Designing a minibinder against a Sphingobium YybH family protein

The target was a YybH family protein from an unclassified Sphingobium: MKTKYTAGLIPIALAFAAPGVSAEVPGSAGQKDLVSAHAAWLARVNANDQVEGVKDFTDDALIVGGEGPIVEGRDAVRDYVAILGGRPGFNVAFDLERATVSSDGAIGYVIGSAMITSLDSNRRRVGGRVRLLTVWRKIDGVWKCYIDAPLSVPS

The starting design was a 63-residue minibinder: MSSFSYSFPLSPYEFVRFLFSLIESPDLSPEDEEDVFEAIIAFRRGEKVRFTERYLEIYRASR

A model of the two together, with the target as the first chain:
Amino acid sequence: MKTKYTAGLIPIALAFAAPGVSAEVPGSAGQKDLVSAHAAWLARVNANDQVEGVKDFTDDALIVGGEGPIVEGRDAVRDYVAILGGRPGFNVAFDLERATVSSDGAIGYVIGSAMITSLDSNRRRVGGRVRLLTVWRKIDGVWKCYIDAPLSVPS
Amino acid sequence: MSSFSYSFPLSPYEFVRFLFSLIESPDLSPEDEEDVFEAIIAFRRGEKVRFTERYLEIYRASR
Repeated sequence: MKTKYTAGLIPIALAFAAPGVSAEVPGSAGQKDLVSAHAAWLARVNANDQVEGVKDFTDDALIVGGEGPIVEGRDAVRDYVAILGGRPGFNVAFDLERATVSSDGAIGYVIGSAMITSLDSNRRRVGGRVRLLTVWRKIDGVWKCYIDAPLSVPS
Repeated sequence: MSSFSYSFPLSPYEFVRFLFSLIESPDLSPEDEEDVFEAIIAFRRGEKVRFTERYLEIYRASR
């Protein structure tokens, strides 16, 4: 920096603080928290933490897009989580594309690509890439998954 | 253009495919995002899901 003596003046902060609310936009702050909750959820999935993993879902959660029946409600979610946790080497690697939160901060979604894999009976890694959409609700200050929708990438 | 309400019982699979079509639309505005959230809540409550004519065009094209 060749230009000096601007250390005592940060008028740029004043000029760009003029809206006053840019740092407190509810969607922006809620979006960071949602992305963190989503990452923590996948970490629990990959750790096979079934007890805490079930608590990541709402009581009326819906899981759609996998093979098998529609999963709806806490008991079905518990069974689903147990089935996944029983798969040897089950893993989800996620590439975040977008997260969006409603203006009132109460609901949001996360979308991206996921590589979902496990080991077959010959210990070969199998699975594939899906589009993963998850819808989340903020309940008592906590983001919980409301809809979990892994769809296969169309050919 | 005004919005229209449709009273269709969508299966969970049909609704999720519809959500993907809306969310991945290249023209999704912030106003459209709020409509997406309203549709999600209505679907899960068993209420009428509100569609604009634009969303119906996206839905039909995704079939």

The site lay mostly on the target's strands, with two binder helices resting across them. On the first helix, Pro12, Tyr13 and Val16 covered target Leu62, Val64 and Ile70, while binder Leu19, Phe20 and Ile23 gathered around target Leu133. On the second, Phe37 lay against target Thr100 to Ser102 and Ile107 to Tyr109, and binder Ile40 met target Val135 and Tyr146. Binder Glu24, Glu33, Glu34 and Arg44 added polar contacts.

The structures were computed rather than measured, as was every verdict on whether binding rose, fell or held. Each candidate was built from, and compared with, the best design so far, called the baseline.

The first candidate, V16N+L19M+E24L, was predicted to bind worse. On the binder's first helix, Asn16 kept target Val64 but lost Ala149 and Leu151, and Met19 only grazed target Leu133. Binder Leu24 still lay against target Arg131 but could not form the glutamate's salt bridge. Poorer nonpolar packing and the missing charge pair may both have contributed.

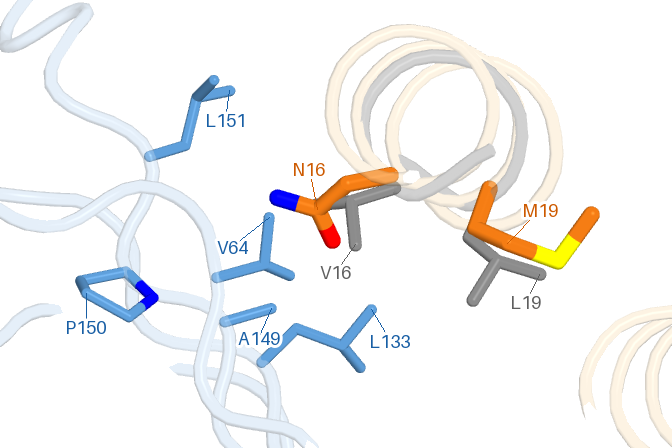
V16N and L19M near target Val64, Leu133, Ala149 and Leu151, with old side chains gray, new ones orange and target residues blue. Here and below, any dashes link polar atoms that lie close in one sampled model; only those that persist from model to model count as bonds in the text.

Y13R+F20A+E34S performed about as well as the baseline in silico and was not kept. Binder Arg13 retained the tyrosine's hydrogen bond to the backbone of target Gly68 and added one to Gly66. Meanwhile, binder Ala20 gave up most of the phenylalanine's packing, and Ser34 let go of target Ser102 and Ser103. Gains and losses may have cancelled.

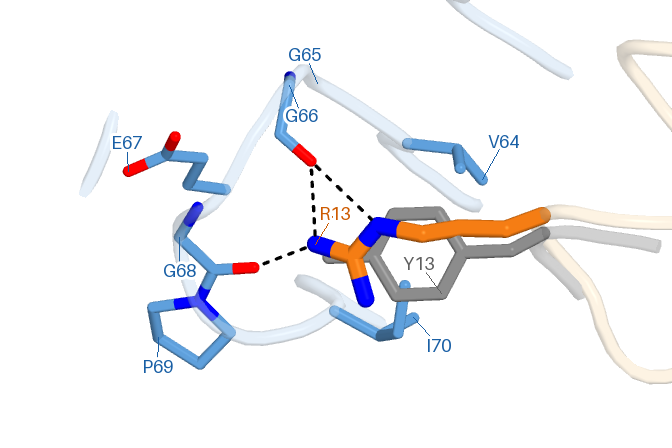
Y13R beside target Val64 through Ile70.

The calculation disfavored F20W+E34F. The larger ring of binder Trp20 reached target Leu132 but left Ala149, and neighboring binder Val16 lost target Leu151. On the second helix, Phe34 found no lasting partner in place of the glutamate's hydrogen bond to target Ser103. New packing elsewhere, including binder Phe15 against target Ile147, evidently did not compensate.

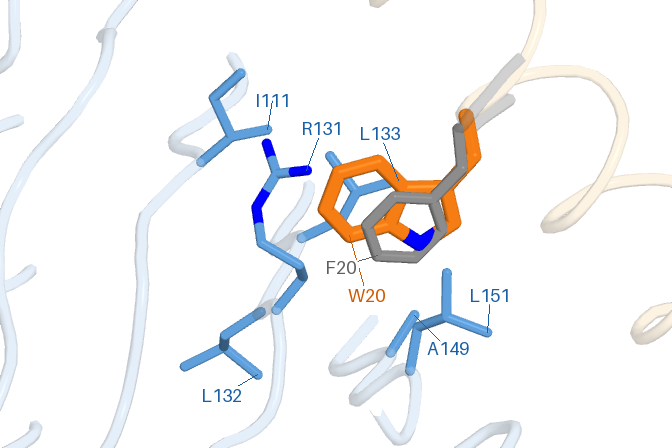
F20W among target Ile111, Arg131, Leu132, Leu133, Ala149 and Leu151.

P12Y+V16Y+L28W produced a large predicted loss. Binder Tyr12 spread onto target Val64, while binder Tyr16 lost Val64 and Leu151 and lay against target Ile147 and Ala149. In the binder's loop, Trp28 remained as marginal as the leucine had been. The bulky tyrosines may have fitted poorly where compact side chains had sat close to the strands.

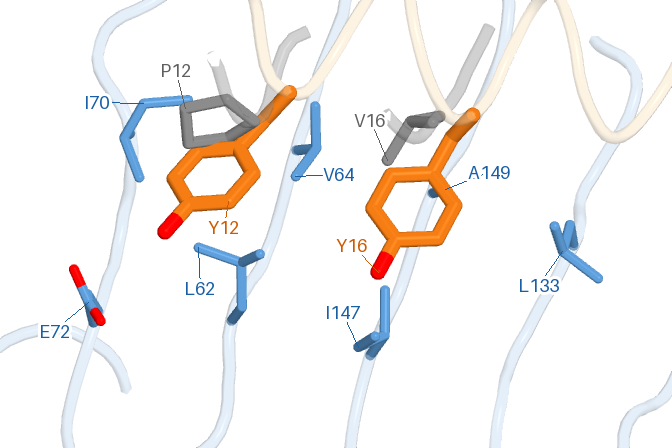
P12Y and V16Y near target Leu62, Val64, Ile70, Ile147 and Ala149.

Y13R+T52S outperformed the starting design in silico and became the baseline. Where binder Tyr13 had hydrogen-bonded to the backbone of target Gly68, Arg13 also bonded to Gly65 and Gly66. Arginine's flexible, donor-rich side chain suits the exposed carbonyls of a glycine-rich loop. Binder position 52 had no stable target contact before or after, so Arg13 seemed the likelier cause, although it was not tested alone.

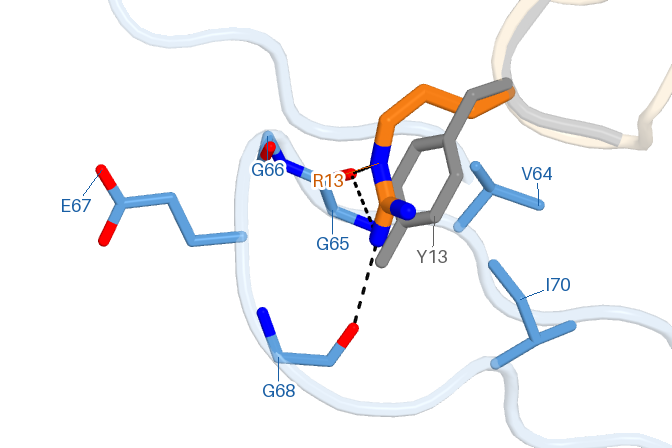
Y13R beside target Val64, Gly65, Gly66, Gly68 and Ile70.

With P12Q+F20V+F37M, predicted affinity was about unchanged, and the baseline stood. Binder Gln12 traded packing on target Ile70 for a hydrogen bond to Glu72. Binder Val20 kept target Leu133 and Leu151 but no longer reached Ile111 or Arg131. Binder Met37 preserved the phenylalanine's contacts except target Ser102, suggesting that a long, flexible nonpolar chain could stand in for the ring.

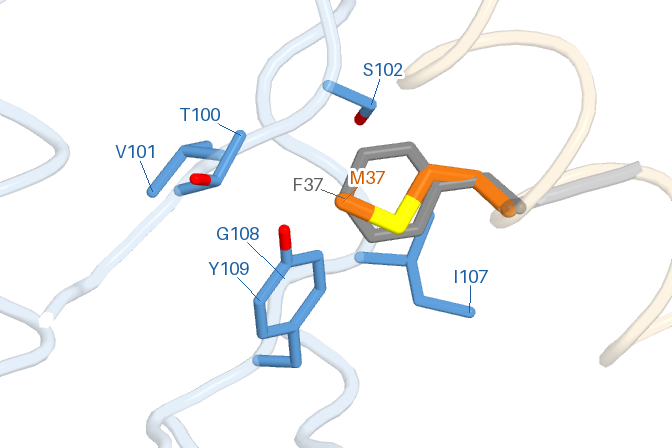
F37M against target Thr100 to Ser102 and Ile107 to Tyr109.

F20R+F37Y was predicted to bind far worse. No reliable arrangement of the complex emerged, so the new contacts were unknown. Binder Arg20 would have brought a positive charge to target Leu133 and Leu151, close to the like-charged Arg131, and binder Tyr37 would have needed room for a hydroxyl. Either could have been costly.

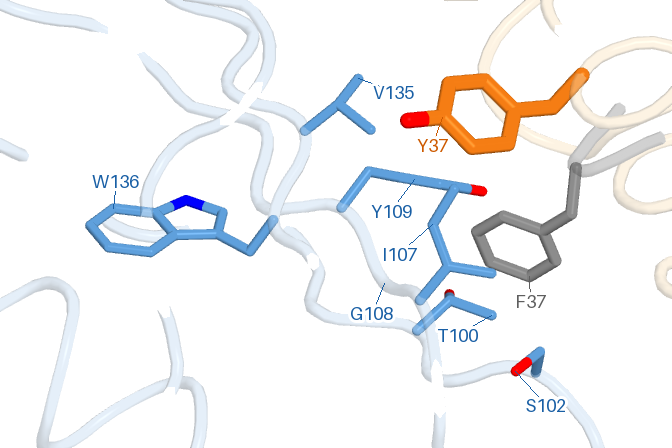
F37Y laid onto the baseline's pose, near target Thr100, Ile107, Tyr109 and Val135.

R13Q+V16L+F37H underperformed by a wide margin in silico, and the binder could not be placed with confidence. The old contacts offered only possibilities: binder Gln13 might not span the target's glycine-rich loop, Leu16 might crowd target Val64 and Ala149, and His37 was more polar than the ring that had lain against target Ile107 and Tyr109.

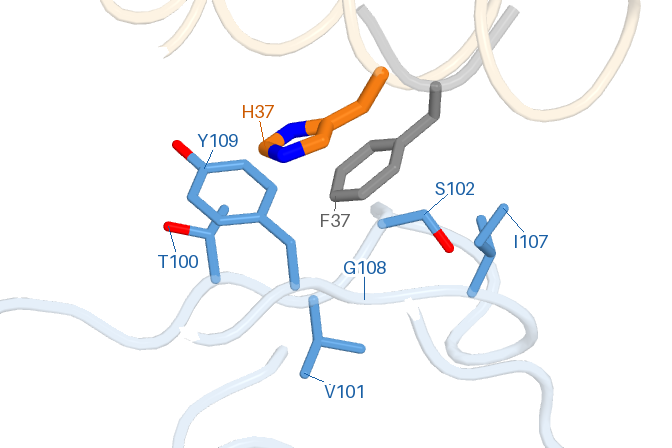
F37H superimposed on the baseline's pose, with target Thr100 to Ser102 and Ile107 to Tyr109.

Predicted affinity decreased sharply with F37L+F43S+R44Q, all on the binder's second helix. Of the phenylalanine's broad footprint, Leu37 retained only target Tyr109. Ser43 lost a faint contact with target Leu62. Gln44 merely brushed target Tyr146, giving up the arginine's packing, its hydrogen bond to the target Asp60 backbone and its salt bridge with Glu72. The helix appeared to have loosened in several places at once.

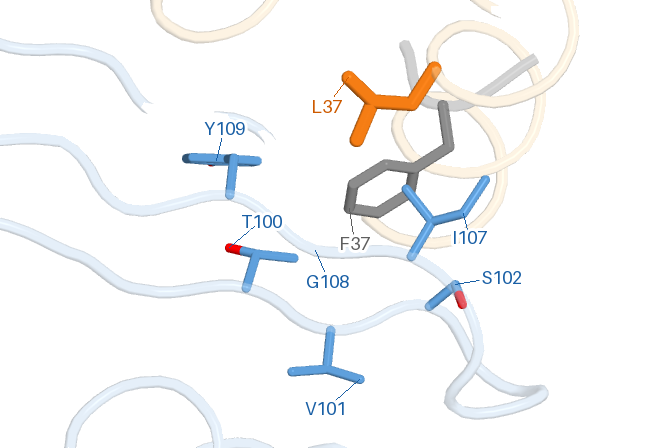
F37L beside target Thr100 to Ser102 and Ile107 to Tyr109.

F20Q+I23W+I41F was strongly disfavored by the calculation, which gave no trustworthy bound structure. In the baseline, binder Phe20 and Ile23 had shared target Ile111 and Leu133, and binder Ile41 had rested on target Ile107. A polar amide at position 20 or extra bulk at the other positions could have spoiled this nonpolar fit.

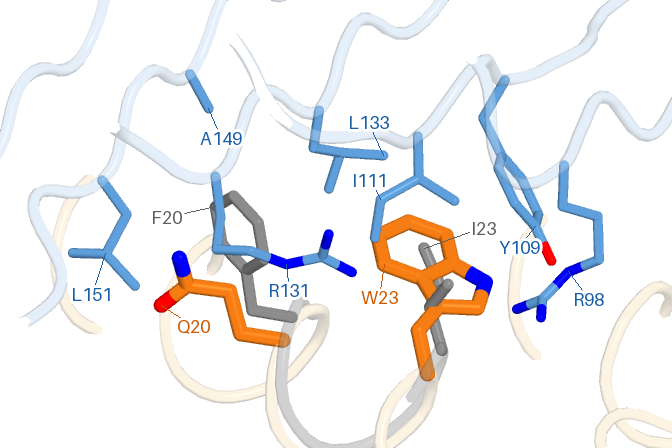
I23W and F20Q laid onto the baseline's pose, near target Tyr109, Ile111, Leu133 and Leu151.

L28Y+E33D+I41E brought a predicted gain and was carried forward. Binder Tyr28 packed against target Tyr5, which the leucine had not engaged, and binder Pro30 joined it. Binder Asp33 kept the glutamate's hydrogen bond to target Tyr109 and added bonds to Tyr5 and Thr100, so the shorter acid seemed well placed among these hydroxyls. Together, these contacts apparently outweighed binder Glu41's weaker contact with target Ile107 and some losses along the first helix.

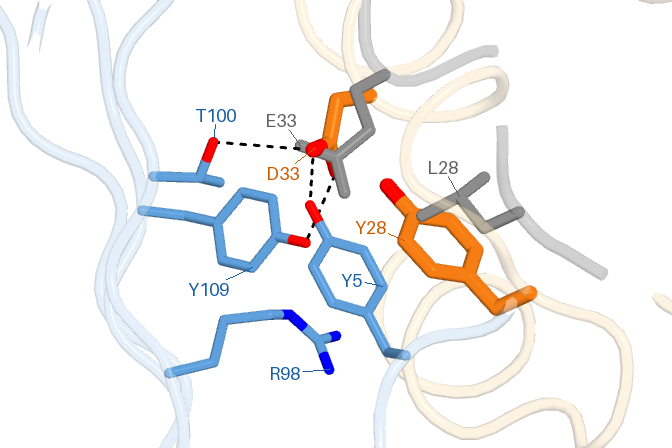
E33D and L28Y with target Tyr5, Arg98, Thr100 and Tyr109.

D27A+R44L underperformed this new baseline in silico. In the binder's loop, Ala27 removed a salt bridge with target Lys4, and the contacts of binder Tyr28 and Pro30 with target Tyr5 disappeared, as did Asp33's hydrogen bond to it. Binder Leu44 kept packing on target Arg137 and Tyr146 without the arginine's like charge, but any relief was evidently insufficient.

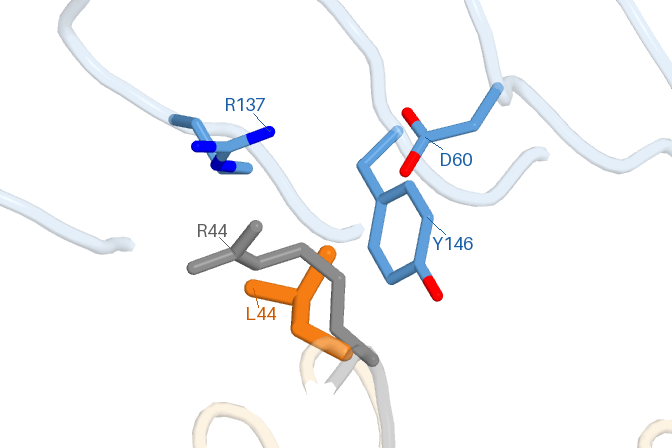
R44L near target Asp60, Arg137 and Tyr146.

S5F+F15L+A39V was predicted to bind better and became the baseline. The direct contacts explained little: binder positions 5, on a strand, and 39, on the second helix, still had no steady partner, and Leu15 only skimmed target Ile147. Elsewhere, binder Val16, Leu19 and Val36 gained packing on target Ala149, Leu133 and Tyr109, respectively. The replacements may have acted indirectly by adjusting how the helices sat.

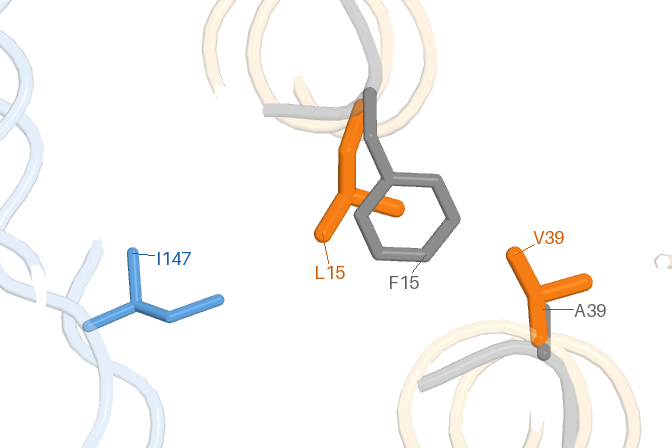
F15L and A39V, with target Ile147.

For D27Q+D33E+I40Q, the result was a large predicted loss. Binder Gln27 lost the salt bridge to target Lys4, and binder Glu33 lost the aspartate's hydrogen bonds to target Tyr5, Thr100 and Tyr109. Binder Gln40 kept target Val135 but not Ile107 or Tyr146, consistent with a polar group suiting that nonpolar patch poorly. No single replacement could be blamed.

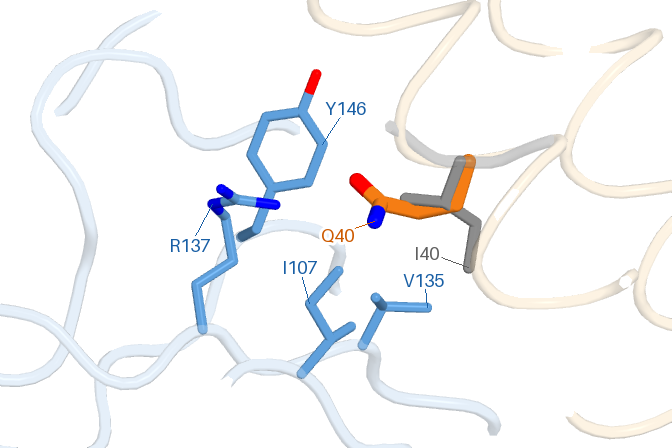
I40Q among target Ile107, Val135, Arg137 and Tyr146.

P12L+S29W+D33M decreased predicted affinity greatly. Binder Leu12 added packing on target Val64, but Trp29, in the binder's loop, lost the serine's contact with target Lys2. Binder Met33 still touched target Thr100 but made none of the aspartate's hydrogen bonds. This again suggested, without isolating it, a preference for a short acid there.

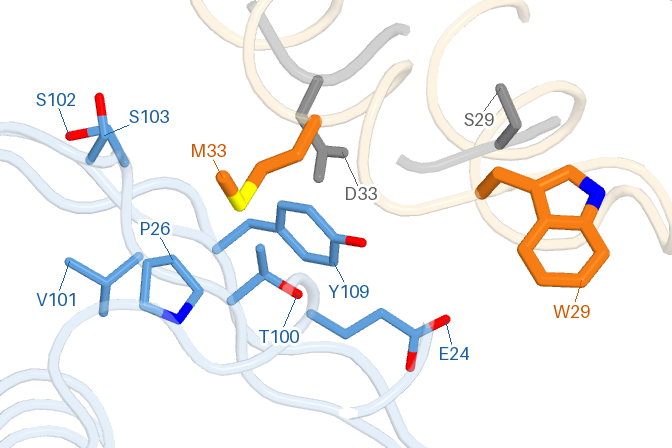
D33M and S29W, with target residues including Thr100, Ser102, Ser103 and Tyr109.

M1F+E53R made no clear difference in the calculation and was set aside. Neither binder position had a lasting target contact before or after. Binder Tyr28 and Pro30 left target Tyr5, and binder Asp33 exchanged its hydrogen bond there for a salt bridge with target Arg98, while binder Phe20 regained target Ile111. Those Tyr5 contacts therefore seemed replaceable.

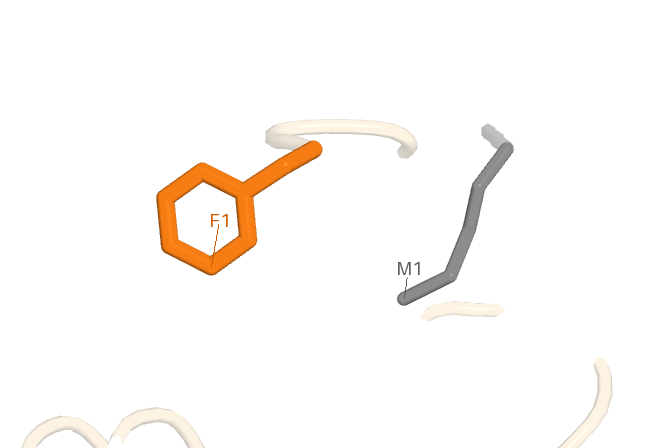
M1F with the old binder laid onto the new pose and no target residue close enough to draw.

E38S+E53R came out about level with the baseline in silico and was not adopted. These positions, on the binder's second and third helices, made no stable contact with the target in either form, which probably explained why their charge mattered little.

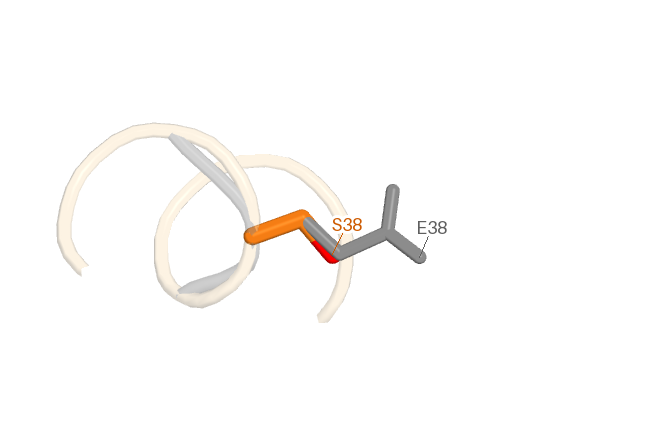
E38S, with no target residue near enough to be shown.

The best design thus carried S5F+Y13R+F15L+L28Y+E33D+A39V+I41E+T52S. It was predicted to bind far better than the starting design, with a confidently modelled interface.

Its sequence was: MSSFFYSFPLSPRELVRFLFSLIESPDYSPEDDEDVFEVIEAFRRGEKVRFSERYLEIYRASR

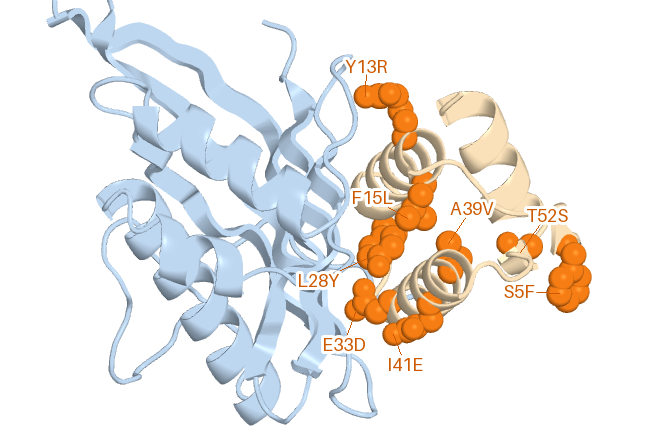
The whole final complex, with the target pale blue, the binder pale orange and side chains that differ from the start as orange spheres.

Overall, the predictions favored a closely fitted nonpolar center with polar contacts around it, though every preference was inferred from grouped replacements. On the binder's first helix, that meant compact Val16 against target Val64 and Ala149, with Leu19, Phe20 and Ile23 around target Leu133. Candidates with asparagine, leucine or tyrosine at position 16 were all disfavored. Position 20 accepted smaller nonpolar residues, whereas tryptophan, arginine and glutamine appeared only in predicted losses. On the second helix, the calculation favored Phe37 against target Thr100 to Ser102 and Ile107 to Tyr109, and nonpolar Ile40 against target Val135 and Tyr146. Methionine was tolerated at position 37, but leucine, histidine and tyrosine accompanied large predicted losses.

At the rim, the predictions favored binder Arg13 donating to the backbone of the target's glycine-rich loop, Asp27 pairing with target Lys4, and Tyr28 and a short acid at position 33 meeting target Tyr5 and Tyr109. Keeping binder Arg44 beside target Tyr146 was also favored, despite the nearby charge of target Arg137. They argued against adding bulk or polarity to the center, neutralizing binder Asp27, or lengthening binder Asp33.